# A minibinder for dimethylamine corrinoid protein 3, one substitution at a time

Let's begin on the surface our binder covers. Dimethylamine corrinoid protein 3 offers a largely hydrophobic loop that runs into a helix, with a histidine-bearing loop nearby.

Here is the target: MSKEEILKELREGVLNYDEERVKKAAMRALEEGIDPFLAIKEGLTPAINEIGKKFERMEIFLPQLTIAAKAMEAGVAILEPALDKSQGEKVKLGKVVIGTVQGDIHSIGKNIVATMLRAAGFEVIDLGVDVAVDKFLEAAERAKADIIAASALMSFTKVMQRDLVEYLKSVGARDKYKLMVGGGPVNEEWAREIGADGYAEDAIKAVKVAKELLGLK

And here is our starting minibinder, 94 residues long: MRELTEEQKKLVEVIKEEFAELPEEEVERFKEILEEKGVTEEQIPEIAAMWLDFLLKFSDSSVKYIREKVEAGEFSEDFSFVIKFLIKVREELQ

In silico complex, binder last:
């Protein structure tokens, strides 16, 4: 199977919502000695970006975005470990620590955001769900993150986003990080009220907001 | 918006028939959700048909995954309502 055929299989797997096809092509790329960075950059990333454009154009909806992102994530999971062995240094747009706030175990919207941020060129440290406010800061300090991204999917857990802002202020860390918030009950007025730096309505807008917060195009 | 495929045009009629069978308040809720996104009332059956077309191509395991996430509350109530409608129509077509 040629390099071009493998890259095409990666792209078509994501574009056709086919996780197994993506995993198979990713494994084949490693077997054939294809640069894992190239496989991500030329295979997976163009496909998920096209999915994002279709979503913005209303040609697809959340089920399609969800399954395509899941397929992309599966491919990245196979390829990303090999990056450290096949590459020298590469430059990321920035570092994002992301998690779903304490008391909240919803993961899928946060996972889509993490996938889209990685595809755009961010390094993402994913804390998972039910994340205490001090764990956001601890991870951001350890990673020297640029952005803290906090997700909340319930009205009673979104108050933890305010607690995060207040915690960062109380320890003198608020100005060290850009804070982006999102999730179903979260809106721009809430973000402004609690003093967050940005609000993202969905995973596609999360990439745009992250770039804006860092002064990127 | 792109011109609909012939298959999607057939799905527009399916969507319209499903809307005719729903309680009026549910049809209005569907319209309000999409109109908030900038979709005109005339465009709503076409948009839903495009979404249904892609959903019909999903494996049963992918649809099961989405249904489980809807039931776990991973999507907003408005989006869950739209997703549930599309899954229902898919099941009726299969």
């Amino acid at each position: 199977m040629s390099k071009e055929e493998i890259l095409k299989e990666l792209r078509e797997g994501v574009l056709n919502y086919d996780e197994e096809r993506v995993k198979k092509a990713a494994m084949r790329a490693l077997e054939e000695g294809i640069d894992p960075f190239l496989a991500i950059k030329e295979g997976l990333t163009p496909a998920i970006n096209e999915i994002g454009k279709k979503f913005e154009r209303m040609e697809i909806f959340l089920p399609q975005l969800t399954i395509a992102a899941k397929a992309m994530e599966a491919g990245v999971a196979i390829l990303e470990p090999a990056l450290d062995k096949s590459q020298g240094e590469k430059v990321k747009l920035g570092k994002v620590v992301i998690g779903t706030v304490q008391g909240d175990i919803h993961s899928i919207g946060k996972n889509i955001v993490a996938t889209m941020l990685r595809a755009a060129g961010f390094e993402v440290i994913d804390l998972g769900v039910d994340v205490a406010v001090d764990k956001f800061l601890e991870a951001a300090e350890r990673a020297k993150a640029d952005i803290i991204a906090a997700s909340a999917l319930m009205s009673f857990t979104k108050v933890m986003q305010r607690d995060l802002v207040e915690y960062l202020k109380s320890v003198g860390a608020r100005d060290k990080y850009k804070l982006m918030v999102g999730g179903g009950p979260v809106n721009e007025e809430w973000a402004r009220e609690i003093g967050a730096d940005g609000y993202a309505e969905d995973a596609i807008k999360a990439v745009k907001v992250a770039k804006e917060l860092l002064g990127l195009k | 918006m792109r011109e609909l495929t012939e298959e999607q045009k057939k799905l527009v009629e399916v969507i319209k028939e499903e809307f005719a069978e729903l309680p009026e308040e549910e049809v209005e809720r569907f319209k309000e959700i999409l109109e908030e996104k900038g979709v005109t009332e005339e465009q709503i059956p076409e948009i839903a048909a495009m979404w249904l077309d892609f959903l019909l191509k999903f494996s049963d395991s992918s649809v099961k995954y989405i249904r489980e996430k809807v039931e776990a509350g991973e999507f907003s109530e408005d989006f869950s309502f739209v997703i549930k409608f599309l899954i229902k129509v898919r099941e009726e077509l299969q």

Every structure and binding outcome here is a prediction from a modeled interface, not a measurement. Each step makes one substitution in the working design, the best binder so far.

## Glu74Met

Binder Glu74 sits in a loop, resting against target His106 and Ile108 and hydrogen bonding to the backbone of Ser107 and Ile108. Modeling suggests that, with Glu74Met, the binder loses much of its affinity. No reliable binding arrangement emerges, plausibly because methionine cannot replace a carboxylate's hydrogen bonds. We keep glutamate.

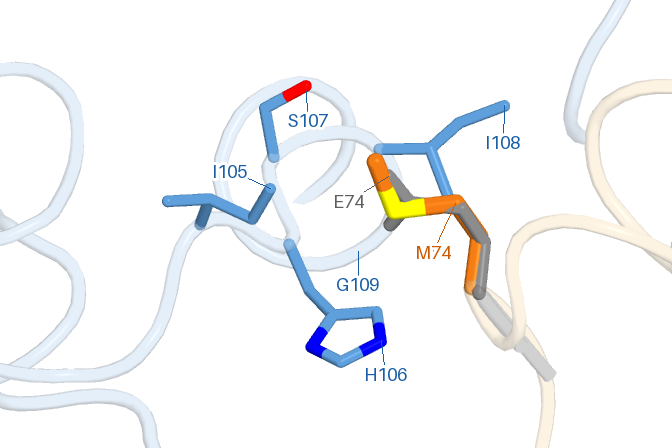
Glu74Met, overlaid on the earlier pose, with the old side chain gray, the new one orange and target Ile105 through Gly109 blue. Here and below, any dashes link polar atoms that lie close in one sampled model; some don't hold up in repeat predictions, and the text doesn't count them.

## Phe79Asp

In the binder's fifth helix, Phe79 lies against target Phe61 and Leu62. For Phe79Asp, predicted binding is much higher. Aspartate touches the same pair, and binder Lys37 now reaches Phe61. The ring seems unnecessary, though these contacts hardly explain so large a gain. Asp79 joins the working design.

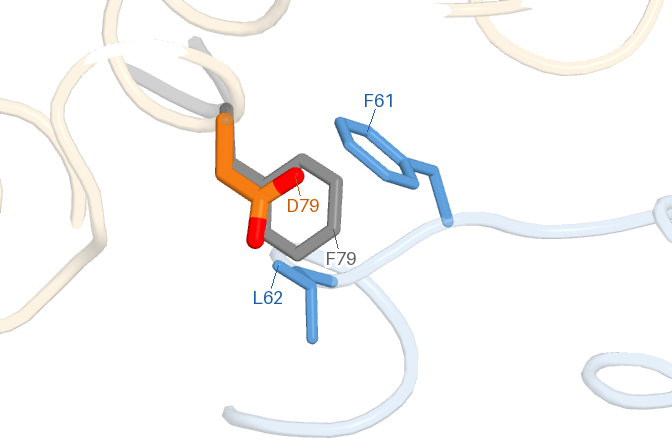
Phe79Asp beside target Phe61 and Leu62.

## Ile83Leu

One turn along, binder Ile83 contacts target Phe61 and Pro63. The computed outcome of Ile83Leu is a large loss of binding. The model cannot place the binder with confidence. Since both side chains are hydrophobic and equal in size, branching probably matters. Isoleucine stays.

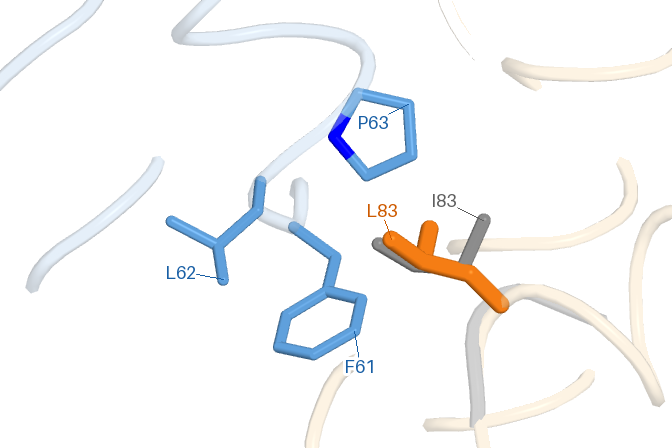
Ile83Leu, overlaid on the earlier pose, with target Phe61, Leu62 and Pro63.

## Ser62Pro

Ser62, in the binder's fourth helix, touches target Ile67. Incorporating Ser62Pro is expected to reduce affinity sharply. The binder shifts, and proline finds no consistent partner. Lacking a backbone amide hydrogen and restricting backbone angles, it may distort this helix. We keep serine.

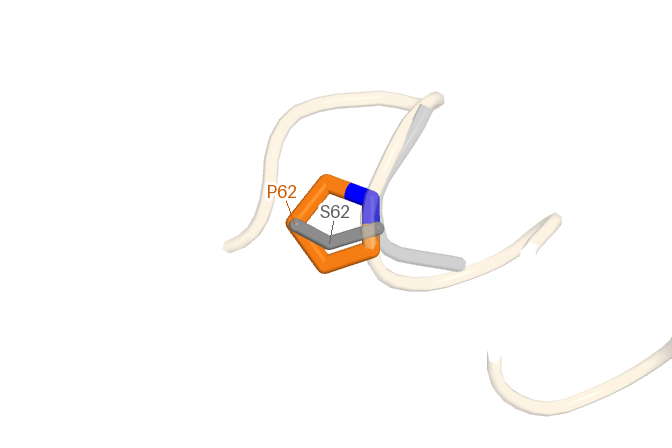
Ser62Pro, with the old binder overlaid on the new pose and no target residue near enough to draw.

## Val39Tyr

Binder Val39, in a loop, only grazes target Met58. Modeling suggests that Val39Tyr costs a great deal of affinity. Tyrosine does lie against Met58 and hydrogen bond to its backbone, but binder Lys37 and Trp51 both lose their hold on that methionine. The new contacts apparently displace better ones, so valine stays.

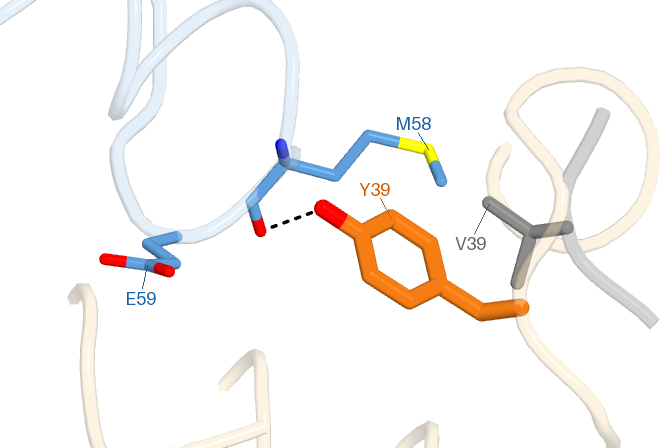
Val39Tyr beside target Met58 and Glu59.

## Trp51Gly

Now take Trp51 itself, in the binder's third helix. It covers target Met58, Ile60 and Phe61, hydrogen bonds to the backbone of the first two, and bonds to Gln64 through its own backbone. For Trp51Gly, predicted binding is far lower. No dependable complex appears, presumably because glycine removes the ring's packing and polar bonding together. We retain tryptophan.

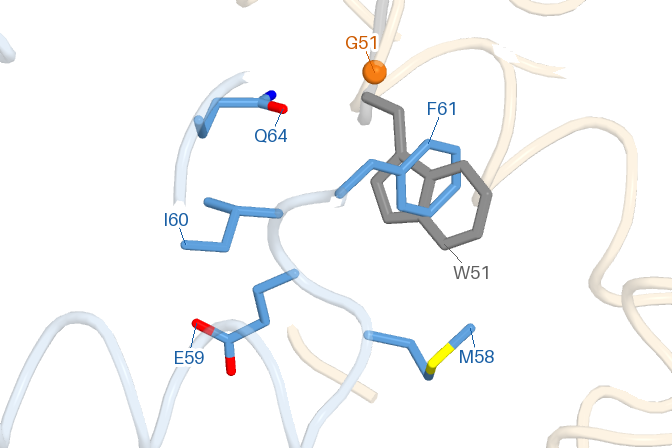
Trp51Gly with target Met58 through Phe61, and Gln64.

## Lys69Asp

Back in the fourth helix, binder Lys69 leans on target Ile108. The modeled outcome of Lys69Asp is a large loss of binding. Aspartate still touches Ile108, but it likely brings charge close to a hydrophobic group, where lysine offers a run of methylenes. We set it aside.

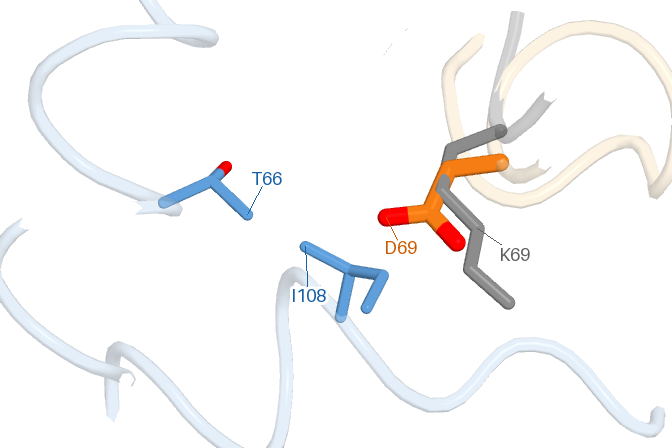
Lys69Asp near target Thr66 and Ile108.

## Ile83His

We return to binder Ile83, against target Phe61 and Pro63. Incorporating Ile83His is predicted to weaken binding greatly. As with leucine, the binder's placement becomes uncertain. A flat, polar ring probably cannot reproduce isoleucine's fit, and the working design stands.

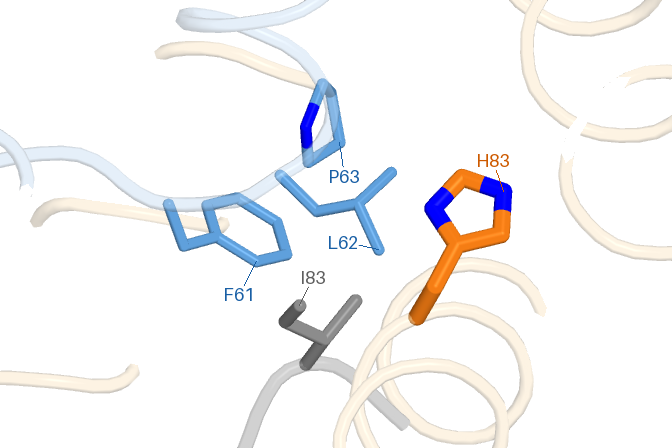
Ile83His beside target Phe61, Leu62 and Pro63.

## Glu74Arg

Recall that binder Glu74 touches target His106 and Ile108 and bonds to the backbone of Ser107 and Ile108. Modeling suggests that the binder loses affinity with Glu74Arg. Arginine still meets Ile108, but bonds instead to the backbone of target Ile105. As a hydrogen bond donor, it probably cannot fill glutamate's role as an acceptor. Glutamate stays.

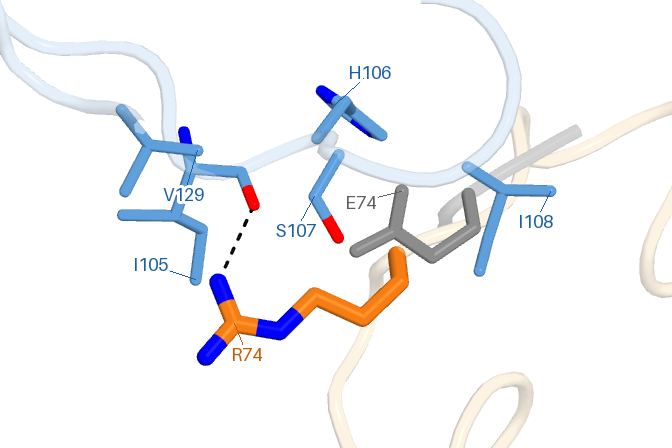
Glu74Arg with target Ile105 through Ile108, and Val129.

## Phe54Gly

Phe54, in the binder's third helix, rests on target Ile60 and Gln64. For Phe54Gly, predicted binding is higher. Glycine merely brushes target Tyr17 and Gln64, but binder Leu55 now reaches target Pro63, and binder Lys57 reaches Tyr17. Removing the ring may let its neighbors settle closer. We carry Gly54 forward.

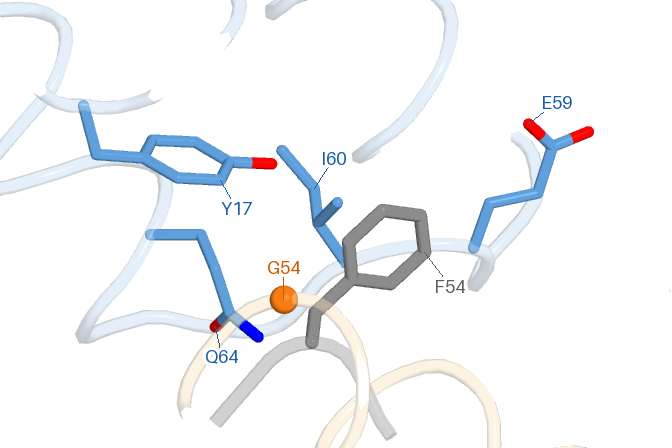
Phe54Gly among target Tyr17, Glu59, Ile60 and Gln64.

## Gly54Ser

Our new Gly54 makes only glancing contact with target Tyr17 and Gln64. The computed outcome of Gly54Ser is essentially no change in binding. Serine engages both and hydrogen bonds to Gln64, while the contacts just gained by binder Leu55 and Lys57 disappear. These effects seem to cancel, and we keep glycine.

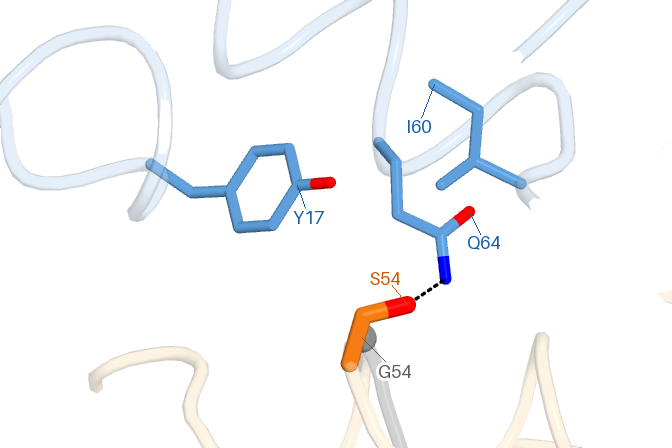
Gly54Ser beside target Tyr17, Ile60 and Gln64.

## Ile66Lys

From the fourth helix, binder Ile66 nestles against target Pro63, Thr66 and Ile67. Incorporating Ile66Lys is expected to cut affinity severely. The model offers no trustworthy arrangement, likely because burying a charge in this mostly nonpolar patch is costly. Isoleucine remains.

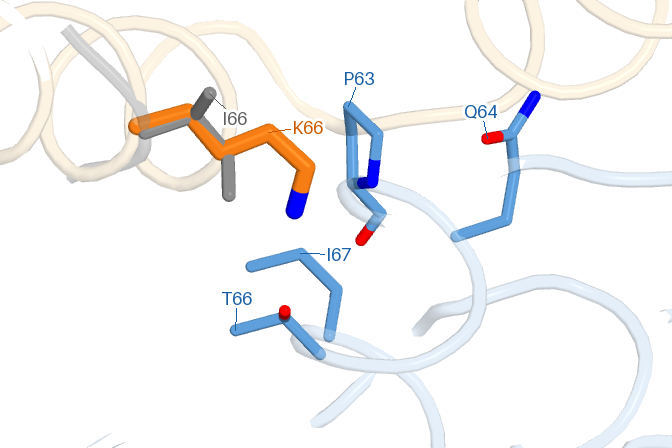
Ile66Lys, overlaid on the earlier pose, with target Pro63, Gln64, Thr66 and Ile67.

## Lys69Leu

Consider binder Lys69 again, next to target Ile108. Modeling suggests that the binder gains affinity with Lys69Leu. Leucine keeps the Ile108 contact, although binder Tyr65 loses its own. Lysine, aspartate and leucine all touch this residue, so the advantage probably lies in giving it an uncharged, hydrophobic partner. Leu69 enters the working design.

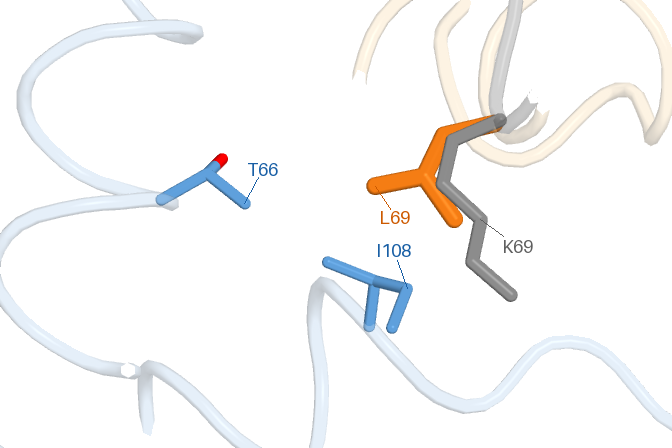
Lys69Leu near target Thr66 and Ile108.

## Arg2Ser

Near the binder's amino terminus, Arg2 touches target Glu59 and lies close to the like charge of target Arg57. For Arg2Ser, predicted binding is about steady. Serine hydrogen bonds to Glu59, while binder Lys37 loses contact with target Met58. The new bond and reduced repulsion may offset the lost packing. Arginine stays.

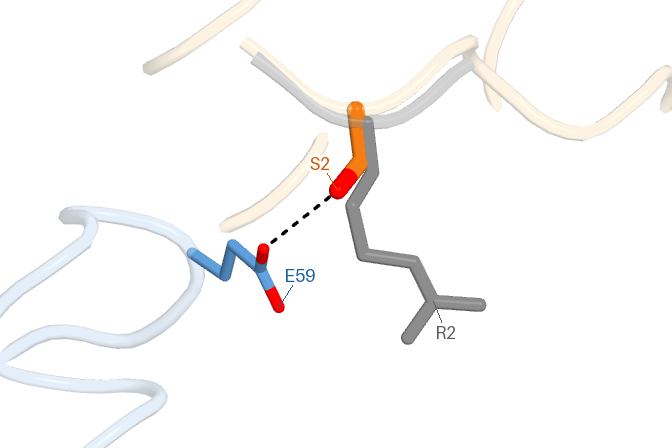
Arg2Ser beside target Glu59.

## Leu55Phe

Binder Leu55, in the third helix, sits against target Pro63. The modeled outcome of Leu55Phe is no real change in binding. The ring spans target Phe61, Pro63 and Gln64, and binder Phe75 and Leu86 pick up Pro63 and Phe61, respectively. However, binder Lys37 leaves Phe61, binder Phe58 leaves Pro63, and Trp51 loses its bond to target Ile60. It looks like an even trade, so we keep leucine.

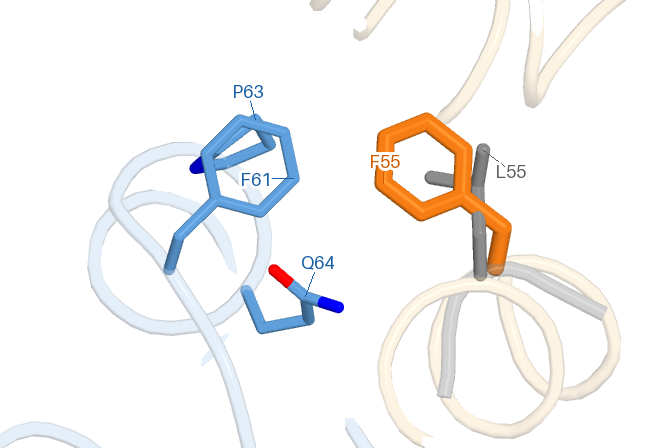
Leu55Phe with target Phe61, Pro63 and Gln64.

## Phe58Met

Binder Phe58 reaches from a loop to target Tyr17, Pro63, Gln64 and Ile67. Incorporating Phe58Met is predicted to leave affinity about the same. Methionine meets the same partners, suggesting that hydrophobic bulk matters more here than aromaticity. Phenylalanine remains.

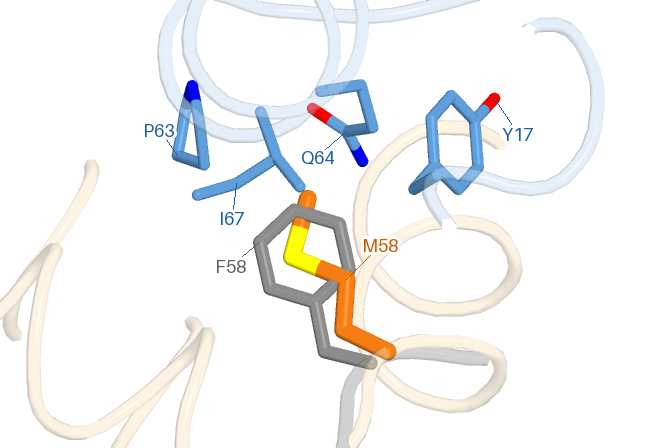
Phe58Met among target Tyr17, Pro63, Gln64 and Ile67.

## Phe79Asp, Phe54Gly and Lys69Leu together

The best design in the series carries these three substitutions. Its interface is confidently modeled, and its predicted binding is far better than that of the starting design.

Here is its sequence: MRELTEEQKKLVEVIKEEFAELPEEEVERFKEILEEKGVTEEQIPEIAAMWLDGLLKFSDSSVKYIRELVEAGEFSEDDSFVIKFLIKVREELQ

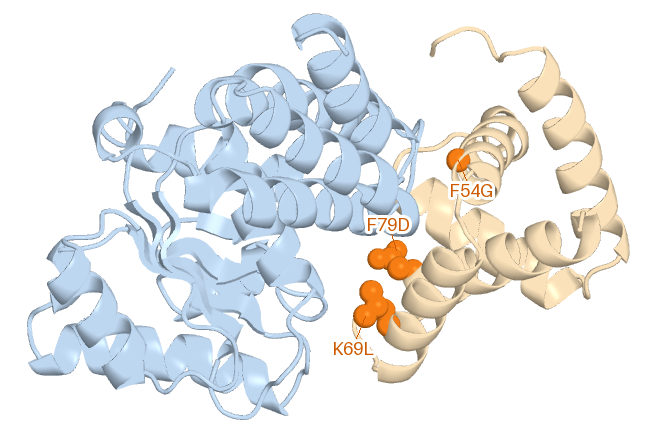
The whole final complex, with the target pale blue, the binder pale orange and the Phe54Gly, Lys69Leu and Phe79Asp sites as orange spheres.

So what does this target want? The predictions favor a tryptophan at binder position 51 over the target's Met58 to Phe61 loop, with isoleucines at 66 and 83 around target Pro63. Beside target Ile108, they favor glutamate at binder position 74 to accept backbone hydrogen bonds, and hydrophobic leucine at 69.

Elsewhere on the binder, they prefer a small residue at 54 and aspartate over phenylalanine at 79. They tolerate either hydrophobic side chain tried at 55 and 58, and arginine or serine at 2.

They advise against charge at 66 or 69, proline at 62, tyrosine at 39, and even a modest change of shape at 83. When a larger side chain adds contacts, always ask what its neighbors give up.